Biochemist: Which surface of the target does this nanobody cover? The target is a bacterial YlxR domain-containing protein: MPSVITRTCCACGAKLPQAEMRRISTKNGGNPNIDSGRKGAGRGAYLCFDAACVSKALQRKSLERALKLQNPLSNEFKNALRNAQ

The starting nanobody is: QVQLQESGGGLVQAGGSLRLSCAASGRTDSILRYGWFRQAPGKEREFVAAIRWYSGSTKYVDSVKGRFTISRDNSKNTVYLEMNSLKPEDTAVYYCGAAKTARNLHGGPENYDYWGQGTQVTVSS

Predicted starting complex, target first:
């Protein structure tokens, strides 16, 4: 069984093991969730843990596009993402 | 399951350079982050630098920024700490740590799963 699944970071485009990225998920474009266990249902996007990728994603609305969100990210979610490692 | 072996320590004059190596063996495919820590006598083990294995992202403690560089060589399963412009306060036993998670790049010693036995670095004035 392969031990490494690769995903593409929605901010920088790097193809890395999913274990090196956070998954962010939404149900039907609703309020997104940081899916630490990677078990959440719904559409997912992947983002490197690095602060540079977080900043780029927020600046360029990469998560809104990748998750097809109905509303812009809340300030609370943006802060949670910035504080996550 | 994972063994870490540090090497490259020694005695050096202030202003000098050393390169530490941490060779990883065993079940290393689960390791996503490596870190260098140091412990001077009577002090707690302190964070020096860390690297995410696949992306190469790095973090350093402020006191070593610009002087120390962490790097890795995927083909040799080895992490390095290049130390330049060494100061007497850099004197310590340097430990390599390995973690099964890529999170907490600047996390403390409690966030590491495996440790080497350490290598002594002594910087004389």
């Amino acid at each position: 069984m392969p031990s490494v699944i690769t995903r593409t970071c929605c901010a920088c485009g790097a193809k890395l093991p999913q274990a090196e990225m956070r998954r962010i998920s939404t149900k039907n474009g609703g309020n997104p969730n940081i899916d630490s266990g990677r078990k959440g249902a719904g559409r997912g996007a992947y983002l490197c843990f690095d602060a540079a990728c977080v900043s780029k994603a927020l600046q360029r609305k990469s998560l809104e596009r990748a998750l097809k969100l109905q509303n812009p990210l809340s300030n609370e979610f943006k802060n949670a993402l910035r504080n996550a490692q | 399951q994972v063994q870490l072996q540090e090497s490259g320590g020694g005695l050096v004059q202030a202003g000098g350079s050393l390169r530490l190596s941490c060779a990883a063996s065993g079940r290393t495919d689960s390791i996503l982050r490596y870190g260098w820590f140091r412990q001077a006598p009577g002090k707690e083990r302190e964070f020096v630098a860390a690297i995410r294995w696949y992306s190469g992202s790095t973090k350093y403690v402020d006191s070593v920024k610009g002087r120390f560089t962490i790097s890795r060589d995927n083909s040799k399963n080895t992490v390095y700490l290049e130390m330049n412009s060494l100061k007497p306060e850099d004197t310590a036993v340097y430990y390599c740590g390995a973690a099964k998670t890529a999170r907490n790049l600047h996390g403390g010693p409690e966030n590491y799963d495996y440790w080497g036995q350490g290598t002594q670095v002594t910087v004389s004035s």

Structural biologist: It covers a patch made of target Leu16 and Pro17 in a strand, Ala19 and Glu20 in a helix, and Phe49 and Asp50 in a loop. Numbering is sequential along each chain, with no antibody scheme. All structures and binding outcomes here come from computed models, not measurements.

Biochemist: The first step is S57A/L105F. What do those binder residues touch?

Structural biologist: Ser57 in CDR2 hydrogen-bonds to target Asp50, while Leu105 in CDR3 has no steady contact. The variant is predicted to bind worse, and it has no reliable placement. Alanine lacks the bonding hydroxyl, a plausible cause, though the phenylalanine may contribute.

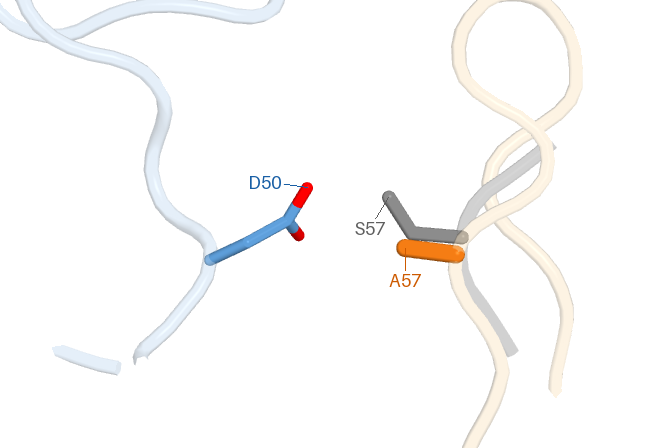
S57A beside target Asp50, with the old side chain gray, the new one orange and the target blue. Each close-up shows one of several predicted models, with close polar atoms joined by dashes; the text goes by what most predictions agree on, which may be fewer bonds.

Biochemist: What about S55G, from the starting design again?

Structural biologist: Ser55 in CDR2 rests against target Leu16 and hydrogen-bonds to Glu20 through both backbone and side chain. Glycine comes out behind in the prediction, with an uncertain pose. It removes the hydroxyl and may loosen the loop.

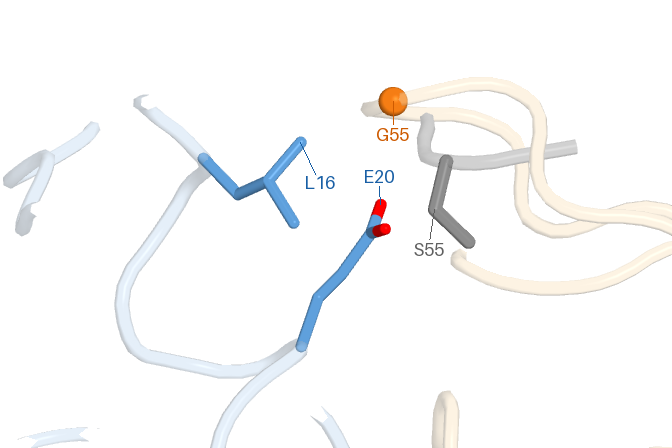
S55G with target Leu16 and Glu20.

Biochemist: And S30D/N104T/G107L/N111Y?

Structural biologist: Asn104 in CDR3 grazes Gln85, the target's C-terminal residue, and the other three make no lasting contact. This set is predicted to boost binding and becomes the parent sequence, the design that further substitutions build on.

Thr104 and Leu107 now pack against Gln85, Tyr111 brushes it, and Asp30 stays clear. Binder Arg52 gains packing on target Glu20, while binder Arg103 leaves Phe49. Better coverage of the C-terminus probably helps, but no single substitution can be credited.

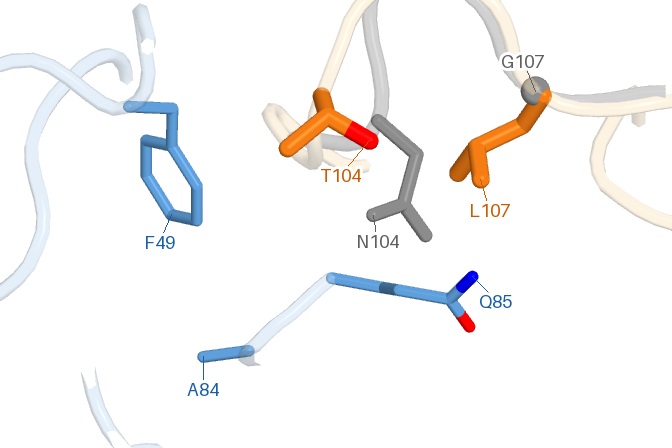
N104T and G107L near target Phe49, Ala84 and Gln85, with the old binder overlaid on the new pose.

Biochemist: How does S55P fare on that parent?

Structural biologist: Here Ser55 keeps its contact with target Leu16 and its backbone bond to Glu20. Proline is predicted to bind far worse, and no dependable pose emerges. It has no amide hydrogen to donate and restricts the backbone, either of which could disrupt that bond.

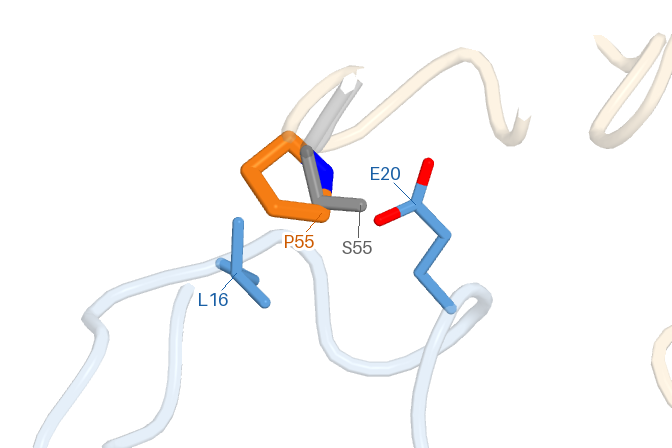
S55P overlaid on the earlier pose, with target Leu16 and Glu20.

Biochemist: And S55V?

Structural biologist: It replaces the same serine between target Leu16 and Glu20, and falls far behind in the prediction, again without a settled pose. Valine keeps the amide hydrogen, so that alone is not enough. Taken with glycine and proline, this suggests the site suits serine's small size, polarity and backbone preferences together.

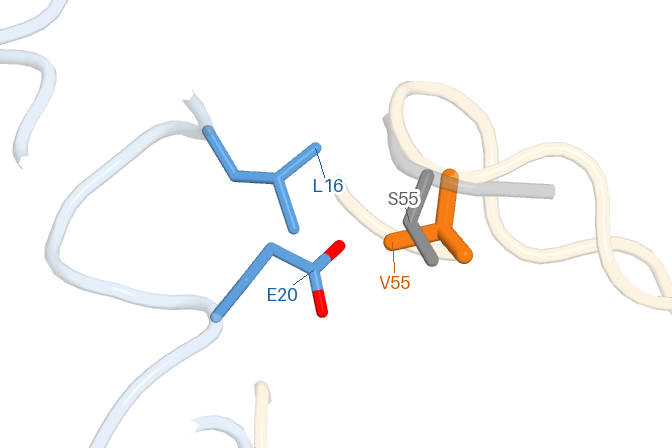
S55V with target Leu16 and Glu20.

Biochemist: What happens with R52N/W53Y/Y54T/T104Q?

Structural biologist: Binder Arg52 packs on target Glu20 and forms a salt bridge with Asp50. Trp53 skims Glu20, Tyr54 lies against Pro17 and Glu20 with a backbone bond to the latter, and Thr104 meets Gln85. The combination is predicted to diminish binding sharply, leaving the placement unclear. Losing both a charge pair and an aromatic ring is a likely reason, though the effects cannot be separated.

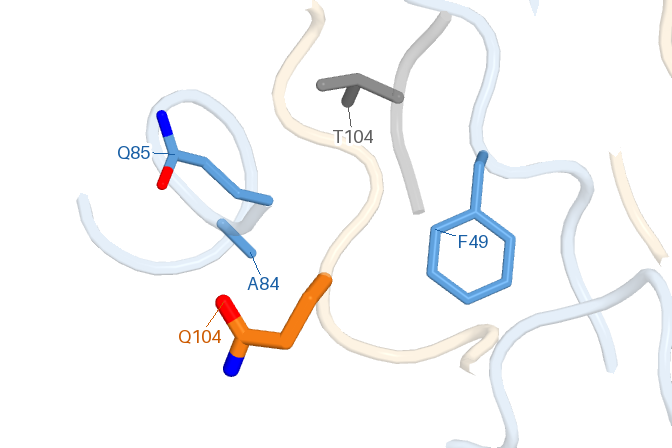
T104Q overlaid on the earlier pose, near target Phe49, Ala84 and Gln85.

Biochemist: What does W53R do alone?

Structural biologist: Trp53 has only that glancing contact with target Glu20. With arginine, the design is predicted to bind far better, and it becomes the parent sequence. Arg53 also just grazes Glu20, so the contacts do not explain the gain. A positive charge near the acidic residue may help, as might removing a bulky, underused ring.

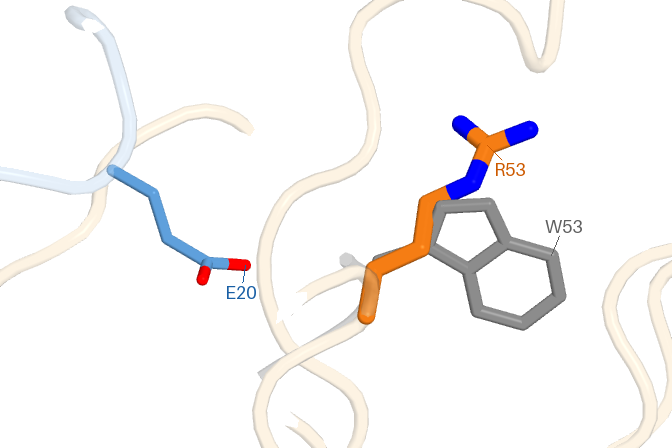
W53R beside target Glu20.

Biochemist: Next door, what about Y54N?

Structural biologist: Tyr54 covers target Pro17 and Glu20 and bonds to Glu20 through the backbone. Asparagine comes out far behind in the prediction, with no trustworthy pose. Aromatic rings pack well against proline, and a small amide probably cannot replace that surface.

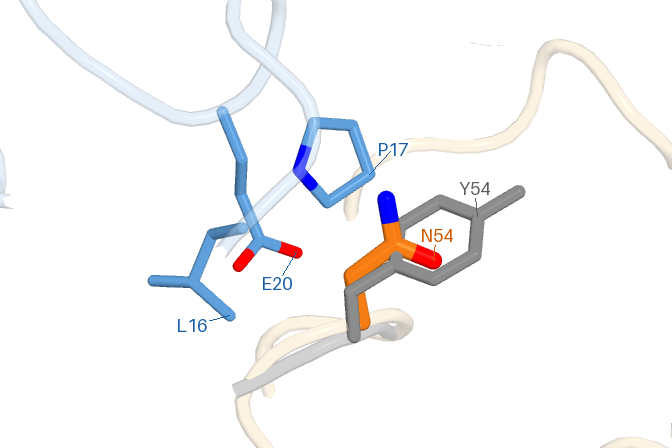
Y54N overlaid on the earlier pose, with target Leu16, Pro17 and Glu20.

Biochemist: And R52K/Y54G?

Structural biologist: These replace the arginine paired with target Asp50 and the tyrosine over Pro17 and Glu20. Predicted binding is much worse, and the models cannot place the binder confidently. Lysine keeps the charge, but glycine discards the whole ring, so this does not tell us whether lysine alone would serve.

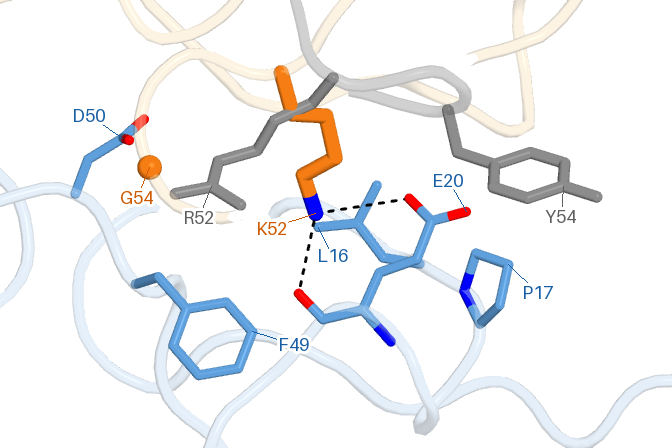
R52K and Y54G with target Leu16, Pro17, Glu20, Phe49 and Asp50.

Biochemist: How about R52M/R103L?

Structural biologist: Arg52 spans target Glu20 and Asp50, and Arg103 in this parent leans on Gln85. The pair is predicted to diminish binding greatly, with no clear pose. Methionine is long but cannot form a salt bridge, which may be the cause, though leucine removes another positive charge.

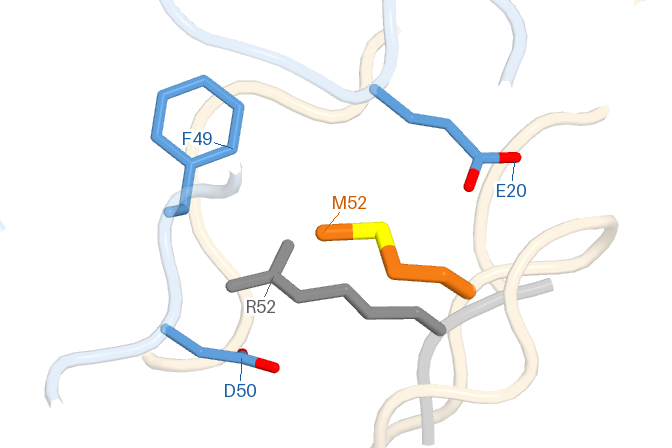
R52M with target Glu20, Phe49 and Asp50.

Biochemist: What comes of Y54R/R103F/T104Y/Y111L?

Structural biologist: Tyr54 sits on target Pro17 and Glu20. Arg103 and Thr104 pack against Gln85, to which Tyr111 now hydrogen-bonds. The prediction puts this variant far behind and leaves its position unresolved. It loses the ring at 54 and the hydroxyl at 111, and the new aromatics may crowd the C-terminus.

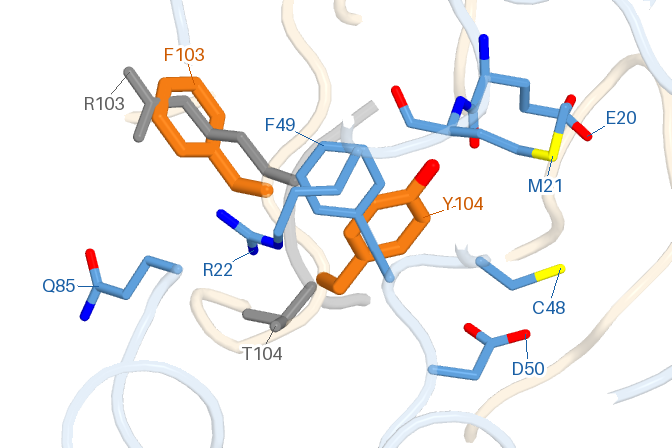
R103F and T104Y overlaid on the earlier pose, among target Glu20, Met21, Arg22, Cys48, Phe49, Asp50 and Gln85.

Biochemist: And H106N/E110K?

Structural biologist: Neither of these CDR3 residues touches the target consistently. The variant comes out ahead in the prediction and is carried forward as the parent sequence. The new residues make no steady contact either, but binder Arg53 gains a backbone hydrogen bond to target Glu20. The effect seems indirect, perhaps through loop shape or a more positive overall charge.

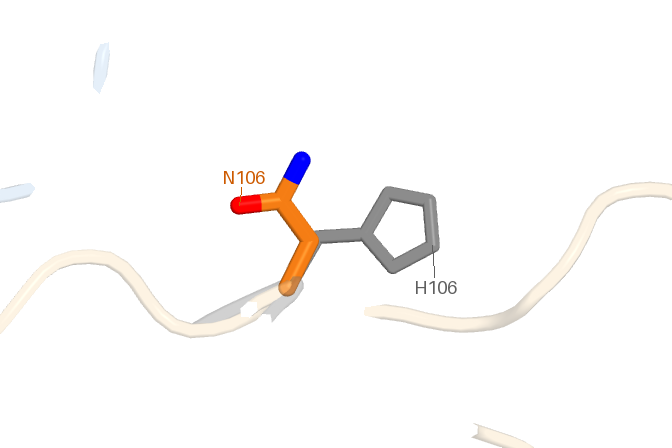
H106N, with no target residue near enough to be drawn.

Biochemist: What about Y54H/T104N?

Structural biologist: Tyr54 now reaches target Met1 as well as Pro17 and Glu20, and Thr104 rests on Gln85. This variant is predicted to bind far worse.

His54 keeps the Pro17 and Glu20 contacts, backbone bond included, but misses Met1. Asn104 retains Gln85 and adds a hydrogen bond to the backbone of target Ala84. However, binder Arg53 loses its bond to Glu20, and Arg103 and Leu107 come off Gln85. One new bond apparently cannot offset that wider loosening.

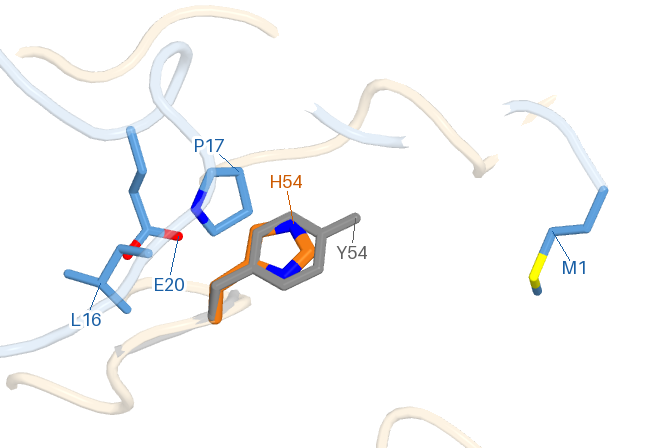
Y54H with target Met1, Leu16, Pro17 and Glu20.

Biochemist: And D30S/T104N/L107T/K110E?

Structural biologist: Thr104 and Leu107 both sit against target Gln85, whereas Asp30 and Lys110 stay off the interface. These substitutions are predicted to diminish binding heavily, and the pose becomes uncertain. They largely undo earlier changes, and I suspect thinner packing on Gln85, although charge may matter too.

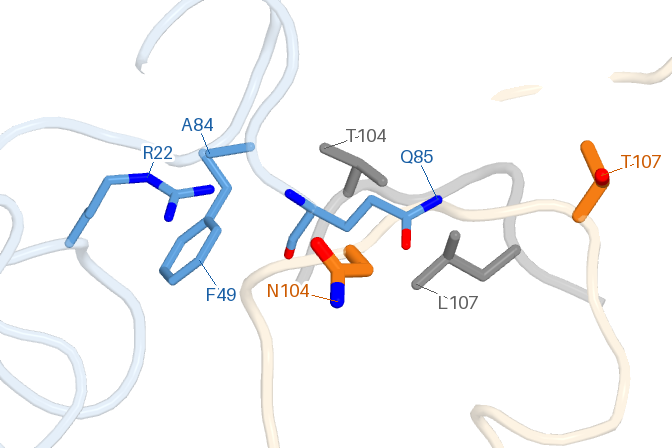
T104N and L107T overlaid on the earlier pose, near target Arg22, Phe49, Ala84 and Gln85.

Biochemist: How does R52Y/S57R/R103E/T104G turn out?

Structural biologist: Arg52 and Ser57 are the binder's partners for target Asp50, with Arg52 also on Glu20, while Arg103 and Thr104 contact Gln85. The design lands far behind in the prediction.

Tyr52 still packs on Glu20, Arg57 moves to Leu16, Glu103 lies on Phe49, and Gly104 has no steady contact. Both links to Asp50 are gone. So are Arg53's bond to Glu20, Tyr54's packing on it and Ser55's contact with Leu16. The new packing seems a poor trade for that network.

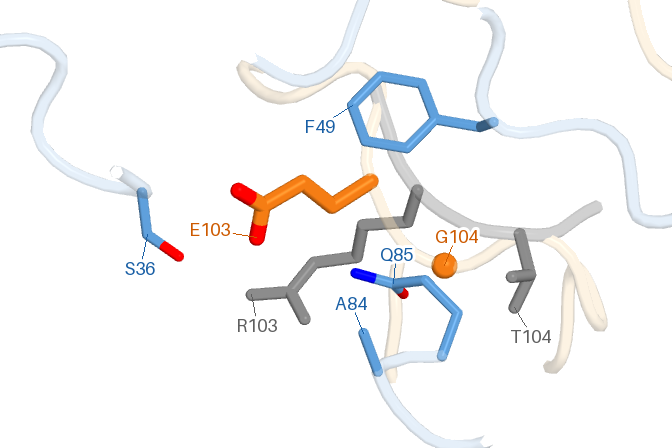
R103E and T104G with target Ser36, Phe49, Ala84 and Gln85.

Biochemist: And L32I/Y54F/S55G/T104R?

Structural biologist: Leu32 in CDR1 packs against target Ala19. Tyr54 covers Met1, Pro17 and Glu20, Ser55 meets Leu16 and Glu20, and Thr104 touches Gln85. Predicted binding is far worse, with no convincing pose. S55G was already unfavorable alone, so we cannot conclude that tyrosine's hydroxyl is needed.

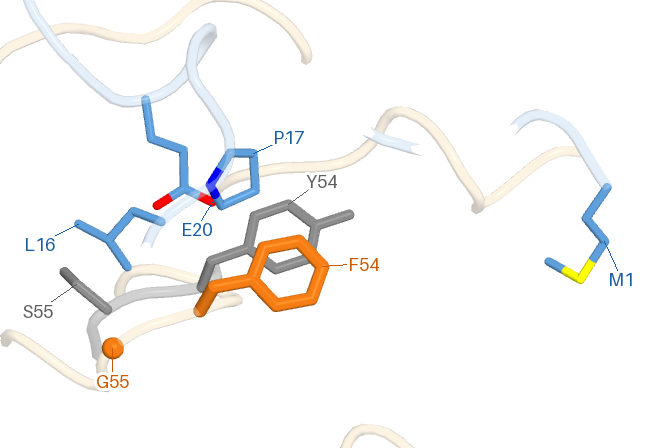
Y54F and S55G with target Met1, Leu16, Pro17 and Glu20.

Biochemist: Which design is best overall?

Structural biologist: The one carrying S30D/W53R/N104T/H106N/G107L/E110K/N111Y. It is predicted to bind far better than the start, with moderate confidence in its interface. Its sequence is: QVQLQESGGGLVQAGGSLRLSCAASGRTDDILRYGWFRQAPGKEREFVAAIRRYSGSTKYVDSVKGRFTISRDNSKNTVYLEMNSLKPEDTAVYYCGAAKTARTLNLGPKYYDYWGQGTQVTVSS

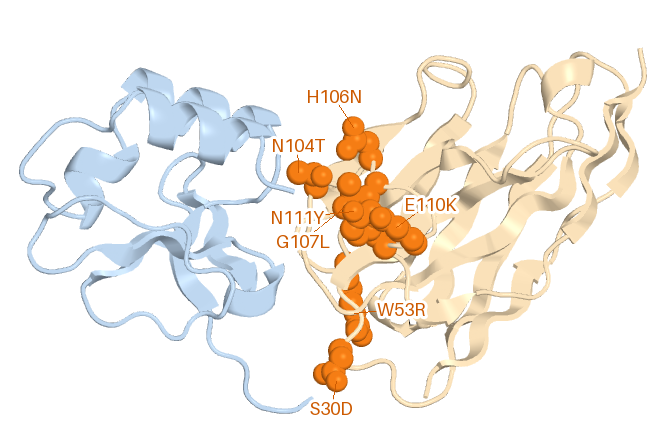
The final complex, with the target pale blue, the binder pale orange and side chains that differ from the start as orange spheres.

Biochemist: So what does this target want from a binder?

Structural biologist: The predictions favor a CDR2 fitted around target Glu20 and Asp50. That means Arg52 for the salt bridge and Ser57 for the hydrogen bond to Asp50, arginine rather than tryptophan at 53, a tyrosine ring at 54 over Pro17, and a small serine at 55 beside Leu16. Positions 53 to 55 all make backbone bonds to Glu20.

Around this core, they favor Arg103, Thr104 and Leu107 packed against target Gln85, although these were only varied in combinations. Binder Leu32 covers target Ala19, and binder Ala102 meets Glu20 and Phe49. The models argue against replacing Ser55 with glycine, proline or valine, shrinking Tyr54, or giving up the polar partners of Asp50.